Substitutions in a minibinder against a LAMTOR5 homolog

A tyrosine just past the end of a helix is the landmark of this site on the target, a metazoan homolog of Ragulator complex protein LAMTOR5. All structures and binding outcomes here are computed predictions, not measurements.

Target sequence: MEKDLESHVDDVMSEHGVVGVMCTDDQGLSLIAKGTANPATAGFVQNLAESARKLYPDSEQQPVICLESDACNLLIKSQNKVTIAVHKVPS

Starting 76-residue minibinder: NKVLTLTVEPQTPADGPLAPNPEEILTEMARIMIRIMFGVDVEPDEVELDVEERIVTIDGEERKIHTVDVPAIKHN

Here is the predicted structure of the unmutated complex.
Amino acid sequence: MEKDLESHVDDVMSEHGVVGVMCTDDQGLSLIAKGTANPATAGFVQNLAESARKLYPDSEQQPVICLESDACNLLIKSQNKVTIAVHKVPS
Amino acid sequence: NKVLTLTVEPQTPADGPLAPNPEEILTEMARIMIRIMFGVDVEPDEVELDVEERIVTIDGEERKIHTVDVPAIKHN
């Protein structure tokens, strides 16, 4: 699992505009952190995923969350009990 | 006027309705994201939401998405 996850993270880090990536488990532990992603925020990333689940309680998958600003963008997606946070430069 | 835009998009087309009283949840989500992105802890009353619900078609299915405007970070 970790090897497949790290390969996926490396692919995401290679995408245009991506400056940081972090993955957390369902306990809030940082599994991988690269670039501008701060592993100390892993608990906040997990809290965000849990709040998103509360927002759509009947959904089987958590929603994709995107925060856009003129300084940077943050994308959050959860799958298979892993949450990935992607930091991108503004589009 | 600088506004942060929070978009919450379901991953599957078979979404149920939003939770009751979603503004509190959306406010908390925005505060957490600002903490992650900017390292700033904003108070709940510093987050002003303008929640919009839109219907889009993804993979041939209609889905509801929610976009909110969040004020730019006022600190520093």
């Amino acid at each position: 699992m970790e090897k497949d996850l790290e390969s996926h993270v490396d692919d995401v880090m290679s995408e245009h505009g991506v400056v940081g990536v972090m993955c957390t488990d369902d306990q809030g532990l940082s599994l991988i952190a690269k670039g501008t992603a701060n592993p100390a925020t892993a608990g906040f990333v997990q809290n965000l995923a849990e709040s998103a689940r509360k927002l759509y309680p009947d959904s089987e998958q958590q929603p994709v969350i995107c925060l856009e600003s003129d300084a940077c963008n943050l994308l959050i997606k959860s799958q298979n009990k892993v949450t990935i946070a992607v930091h991108k430069v503004p589009s | 006027n600088k506004v942060l835009t929070l978009t919450v998009e379901p991953q599957t087309p078979a979404d149920g309705p939003l939770a009751p009283n979603p503004e509190e949840i959306l406010t908390e989500m925005a505060r957490i994201m600002i903490r992650i992105m900017f390292g700033v802890d904003v108070e709940p009353d510093e987050v002003e939401l303008d929640v919009e619900e839109r219907i889009v078609t993804i993979d041939g299915e209609e889905r509801k998405i929610h976009t909110v405007d969040v004020p730019a970070i006022k600190h520093n």

The binder's first strand pairs with the target strand running from Val64 to Glu68. The next binder loop passes the landmark, Tyr56, and the binder's first helix lies across the target's helix and sheet. Each mutant is compared with the parent sequence, the best design up to that point.

Problem 1. If we introduce Ala19Ile and Glu28Gln, should we expect the binder to improve? Solution. No, expect no meaningful change; the parent sequence stays. In the binder's loop, Ile19 keeps alanine's packing and backbone hydrogen bond with target Leu55 and adds target Pro57. Helix position 28 gives up only a faint contact with target Ser51, so neither change appears to matter much.

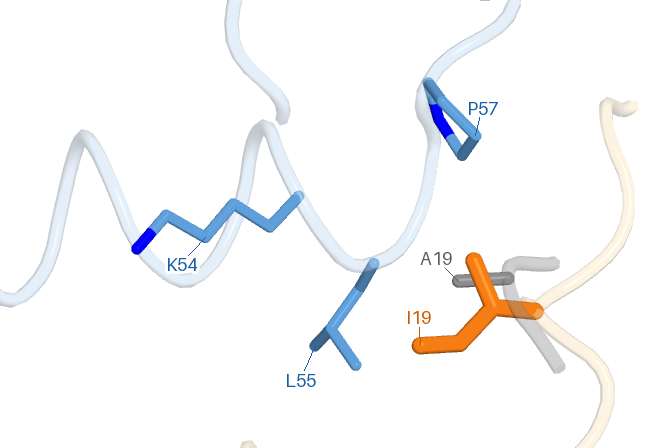
Ala19Ile, with the old side chain gray, the new one orange and target Lys54, Leu55 and Pro57 blue. These views use one predicted model apiece and draw its polar contacts as dashes; the discussion ignores those that don't recur across predictions.

Problem 2. Estimate whether Gln11Asp with Met29Arg improves, impairs or maintains binding. Solution. It likely impairs binding severely, and no reliable pose emerges. In the parent sequence, loop residue Gln11 hydrogen-bonds to the target backbone, while helix residue Met29 sits among target Leu48, Ser51, Ala52 and Ile65. Burying arginine's charge there is probably costly, though either substitution could contribute.

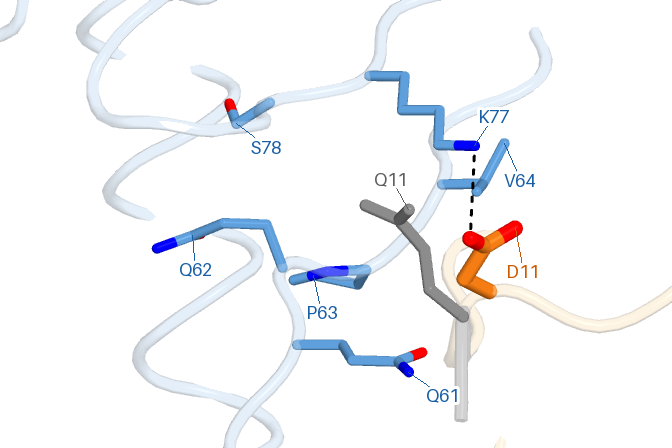
Gln11Asp beside target Gln61 to Val64, Lys77 and Ser78.

Problem 3. With Val3Ala and Pro17Glu, is binding tightened or loosened? Solution. Seemingly neither, according to the prediction. Binder strand position 3 only grazes the region of target Glu68, and loop position 17 that of target Tyr56, before and after. Such peripheral side chains probably contribute little, and neither substitution is kept.

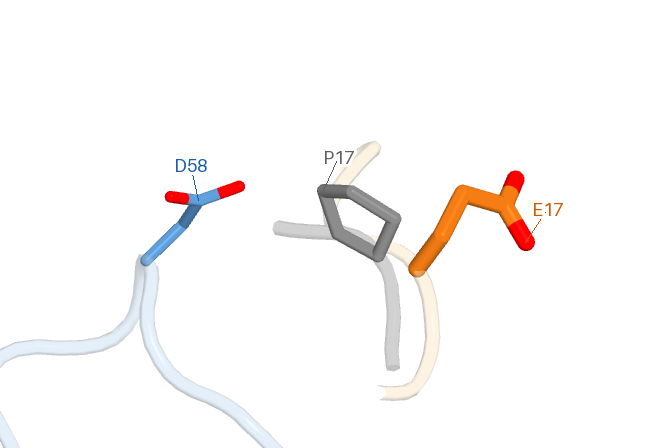
Pro17Glu near target Asp58.

Problem 4. Does Thr7Val with Pro17Glu hurt binding? Solution. No, predicted binding is essentially unchanged, and the parent sequence stands. Binder position 7 pairs with target Cys66 through backbone atoms, which valine supplies just as threonine does. Both are beta-branched and suit a strand. Binder Glu17 again stays at the fringe.

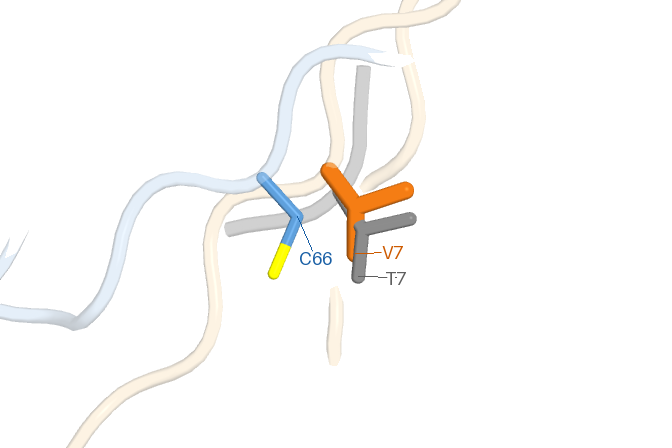
Thr7Val opposite target Cys66.

Problem 5. Should we expect Met33Lys and Lys64Asn to improve the binder? Solution. No, expect a decline. On the binder's helix, Met33 rests against target Leu48, Ile65, Leu67 and Leu74, of which lysine retains only Leu67. A charge on this greasy patch plausibly outweighs the new hydrogen bond between Asn64, in the binder's third strand, and target Tyr56.

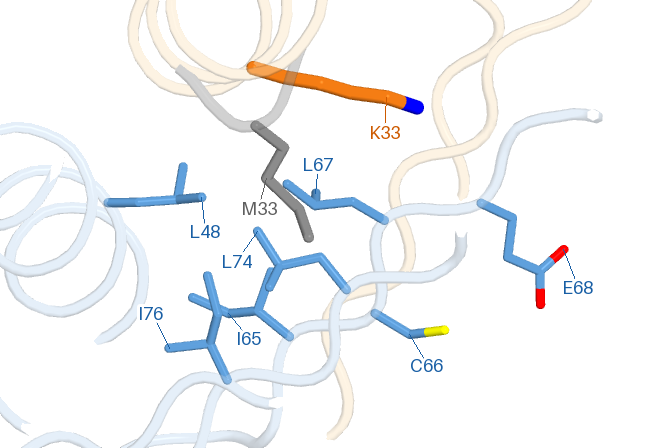
Met33Lys among target Leu48, Ile65, Leu67 and Leu74.

Problem 6. Estimate the effect of Lys2Glu with Leu6Glu on binding. Solution. Severe impairment is predicted, and the mutant cannot be placed with confidence. In the parent sequence, Lys2 forms a salt bridge with target Asp70, and strand residue Leu6 leans on target Leu67. Glutamates would presumably repel the aspartate and suit the leucine poorly.

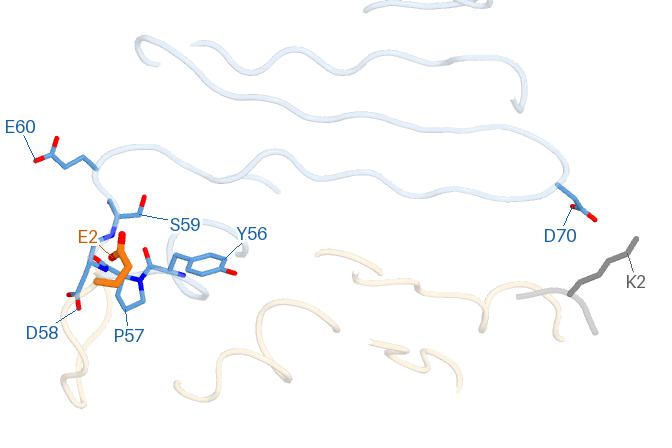
Lys2Glu, with the mutant laid onto the earlier pose, shown with target Tyr56 to Glu60 and Asp70.

Problem 7. With Leu6Glu and Pro22Glu, is binding tightened or loosened? Solution. Loosened, by the look of the model. The pose shifts: binder Glu6 pairs with the backbone of target Val64, and the strand's bonds to target Cys66 and Glu68 disappear. Binder helix position 22 settles against target Leu55, which it previously only skimmed. Leucine at position 6 may therefore help hold the strand in register.

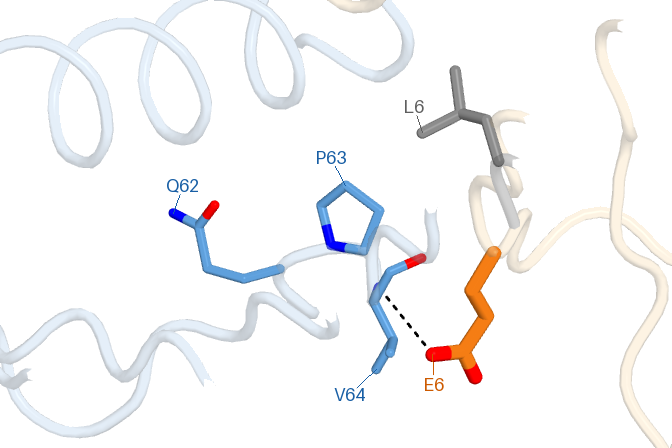
Leu6Glu near target Gln62, Pro63 and Val64, with the old binder laid onto the new pose.

Problem 8. Does Thr7Tyr with Met33Phe hurt binding? Solution. No, computed binding is about the same, and the pair is not kept. Binder Tyr7 preserves the backbone pairing and lies over target Cys66 and Glu68. Binder Phe33 holds target Leu67 and Leu74 while trading Leu48 and Ile65 for Ser69 and Cys72, apparently an even exchange.

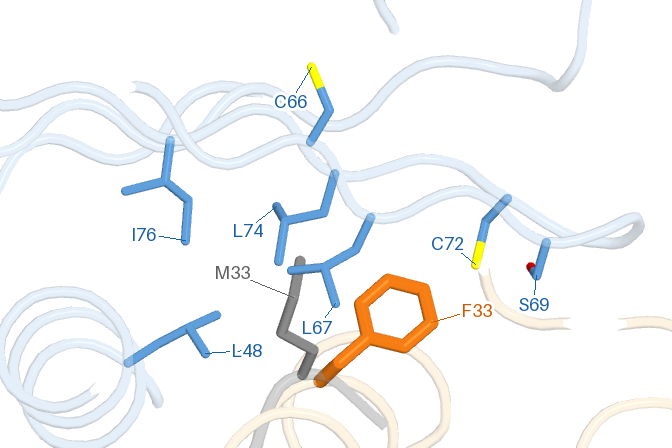
Met33Phe with target Leu48, Leu67, Ser69, Cys72 and Leu74.

Problem 9. If we introduce Glu9Asp and Gly16Ala, should the binder improve? Solution. Yes, improvement is expected, and this mutant becomes the parent sequence. Binder Asp9 keeps the strand's backbone bond to target Val64. In the binder's loop, Ala16 has no lasting contact, although neighbouring Pro17 now meets target Asp58. Other contacts are lost, so the interface does not clearly explain the gain.

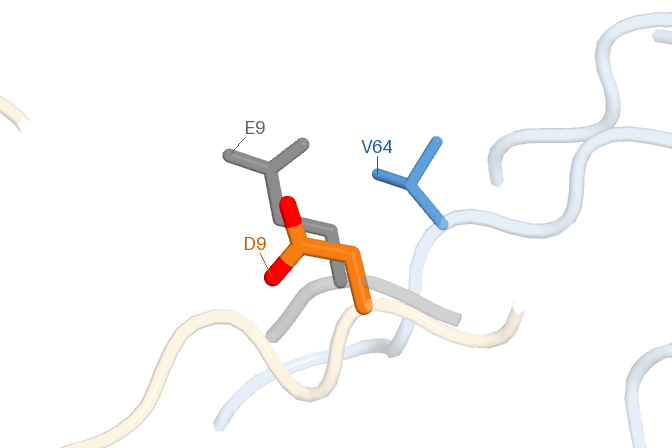
Glu9Asp opposite target Val64.

Problem 10. Estimate whether Leu4Asp with Ile25Glu improves, impairs or maintains binding. Solution. It likely impairs binding greatly, leaving no trustworthy pose. Binder Leu4 ordinarily touches target Ser69 from the strand, and binder Ile25 covers target Ser51, Lys54 and Leu55 from the helix. Carboxylates resist losing their water, which may make them poor replacements.

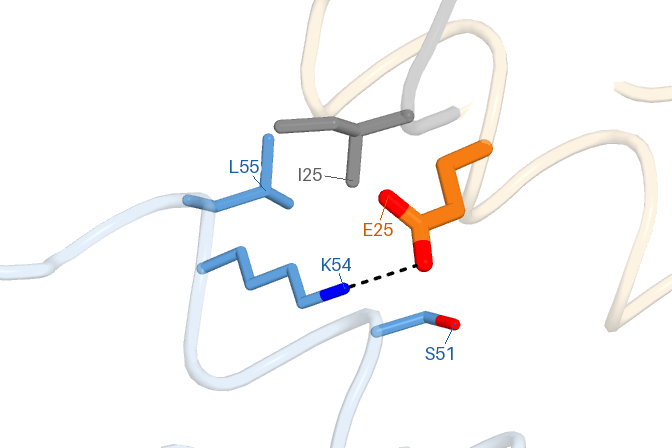
Ile25Glu with target Ser51, Lys54 and Leu55.

Problem 11. Do Gln11Tyr and Met37Leu tighten or loosen binding? Solution. They loosen it, the prediction suggests. Binder Tyr11 keeps target Val64 but loses Gln61, while Leu37 on the binder's helix touches target Leu67 as methionine does. The lost loop contact may matter, but the two effects cannot be separated.

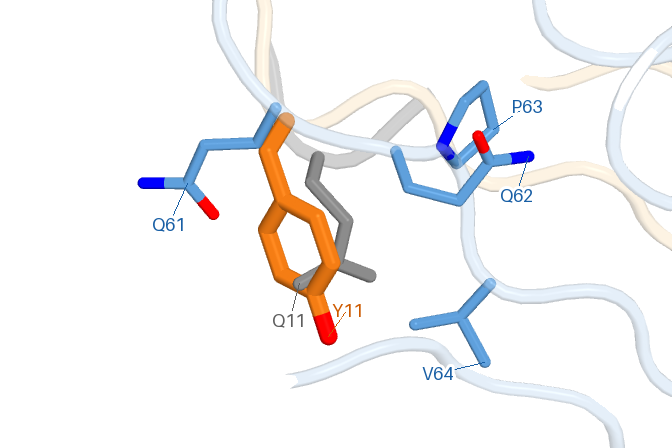
Gln11Tyr alongside target Gln61 to Val64.

Problem 12. Does Met37Phe hurt binding? Solution. No, it is predicted to help greatly, and it enters the parent sequence. Where methionine reaches only target Leu67, the ring also reaches target Ser69 and Leu74. This lone substitution earns the credit, probably because a broad, rigid side chain covers this largely nonpolar part of the sheet better.

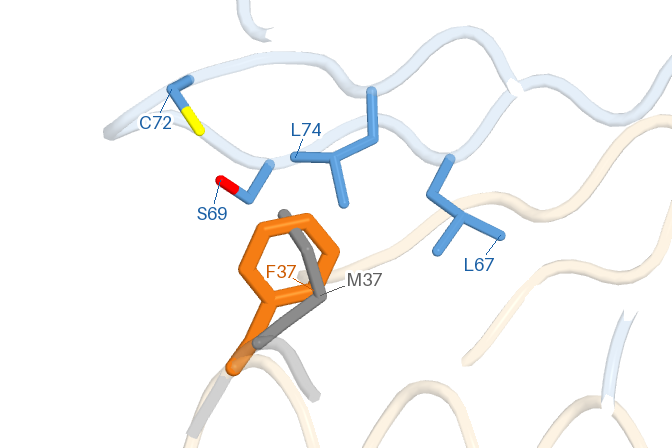
Met37Phe against target Leu67, Ser69, Cys72 and Leu74.

Problem 13. Should we expect a better binder from Pro17Ala and Met33Gln? Solution. No, expect a steep decline. Binder position 17 remains peripheral. Binder Gln33 still touches target Leu67 and adds a hydrogen bond to the backbone of target Glu68, but binder Phe37 loses target Leu74. As with lysine, a polar group here may disturb nonpolar packing, though losing proline could also loosen the loop.

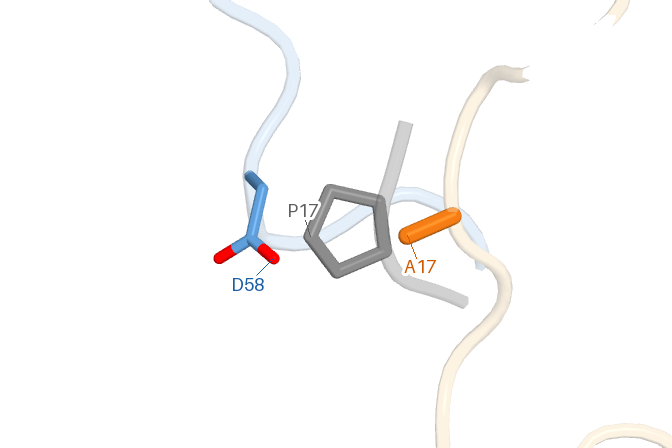
Pro17Ala near target Asp58.

Problem 14. Estimate how Asp9Ile with Phe37Ile affects binding. Solution. Impairment is the likely result. Binder position 9 keeps its backbone bond to target Val64, but Ile37 holds only target Leu67, releasing Ser69 and Leu74. Loss of the ring's reach is the more plausible cause.

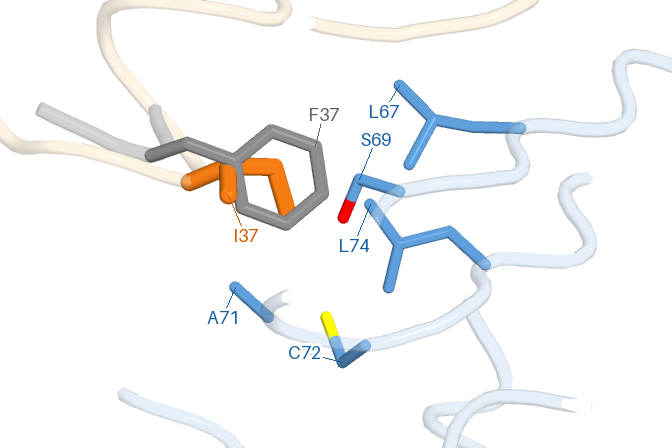
Phe37Ile with target Leu67, Ser69, Ala71, Cys72 and Leu74.

Problem 15. With Gln11Asn and Leu18Ser, is binding tightened or loosened? Solution. Loosened, as modelled. At binder position 11, the shorter asparagine exchanges packing against target Gln61, Pro63 and Val64 for a hydrogen bond to Gln61. Further along the loop, Ser18 retains target Tyr56 but not Leu55. Shorter reach at 11 or added polarity at 18 could be responsible.

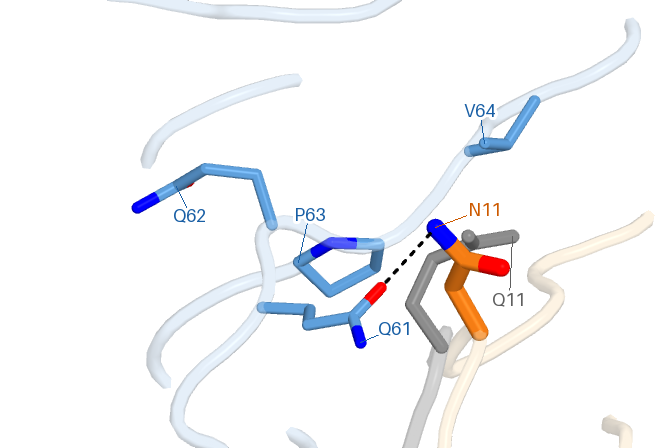
Gln11Asn alongside target Gln61 to Val64.

Problem 16. Does Ala16Ile with Pro71Leu hurt binding? Solution. No, it is expected to help, and both substitutions are carried forward. Binder Ala16, which by now touches target Tyr56, gives way to an isoleucine resting on target Asp58 and Ser59. Position 71, in the binder's third strand, has no persistent target contact either way. The new loop packing may explain the gain, though Leu71 could act through the fold.

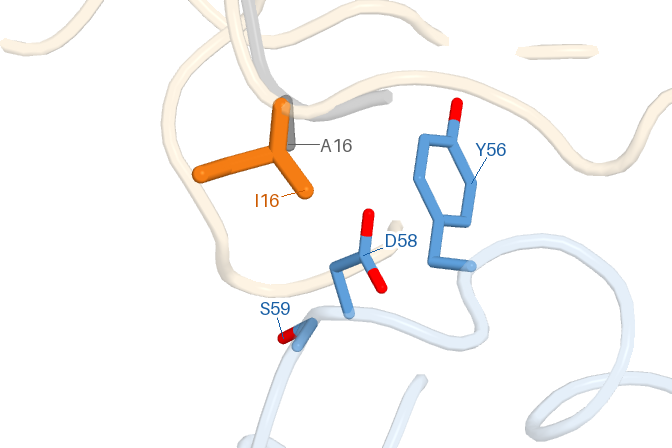
Ala16Ile near target Tyr56, Asp58 and Ser59.

Problem 17. If we introduce Leu18Val, should we expect improvement? Solution. No, expect little change, so leucine stays. Binder Val18 keeps target Tyr56 and loses Leu55, which binder Val8 and His66 pick up, perhaps in compensation. Serine loses the same contact, so that loss alone probably does not explain Problem 15.

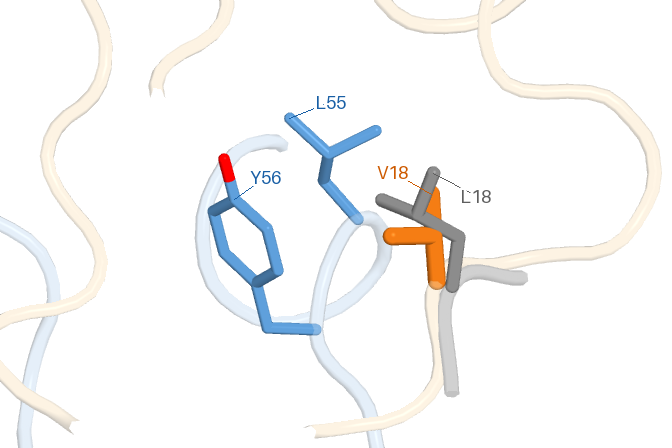
Leu18Val beside target Leu55 and Tyr56.

Problem 18. Estimate whether Val8Phe improves, impairs or maintains binding. Solution. It is predicted to impair binding sharply. In the parent sequence, strand residue Val8 only brushes the target, whereas phenylalanine presses on target Leu55, Tyr56 and Ile65. Meanwhile, binder Met29 loses target Ile65 and binder Ile36 loses target Val45. Despite its added contacts, the ring may crowd the space between strand and helix.

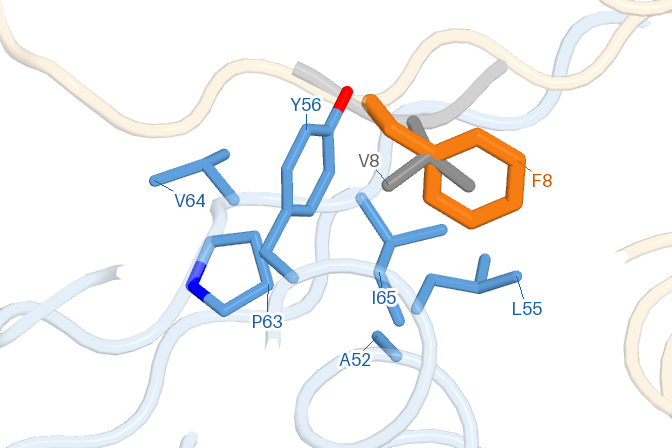
Val8Phe among target Ala52, Leu55, Tyr56 and Pro63 to Ile65.

The best design is the mutant from Problem 16, which carries Glu9Asp, Gly16Ile, Met37Phe and Pro71Leu relative to the start. It is predicted to bind far better than the starting design, with a confidently modelled interface.

Final sequence: NKVLTLTVDPQTPADIPLAPNPEEILTEMARIMIRIFFGVDVEPDEVELDVEERIVTIDGEERKIHTVDVLAIKHN

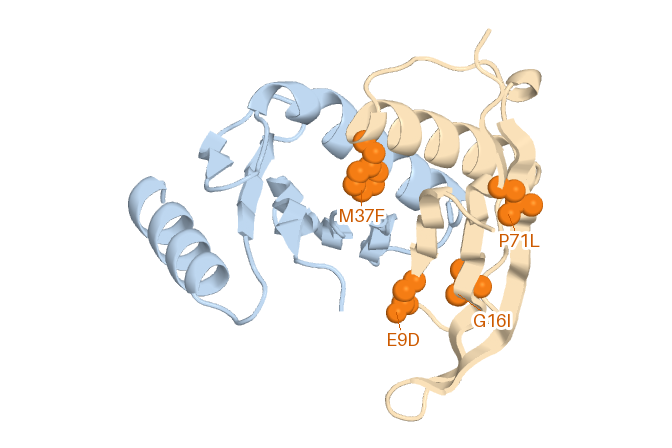
The whole final complex, with the target pale blue, the binder pale orange and side chains that differ from the start as orange spheres.

The predictions favor a binder strand whose positions 5, 7 and 9 pair with the backbone of target Glu68, Cys66 and Val64. Side chains can vary at binder position 7, but 6 appears to need a nonpolar residue against target Leu67, and 8 a compact one such as valine.

On the binder's helix, they favor nonpolar side chains at 25, 29 and 33, alongside the untested Ile32 and Ile36 on target Phe44. The clearest gain comes from phenylalanine at binder position 37, spanning target Leu67, Ser69 and Leu74. In the binder's loop, they favor glutamine at 11, isoleucine at 16 and leucine or valine at 18.

They disfavor charge at binder positions 4, 6, 25 and 29, polar residues at 33, and a bulky ring at 8. Apart from the single substitutions at 8, 18 and 37, these preferences are inferred from paired changes and are less certain.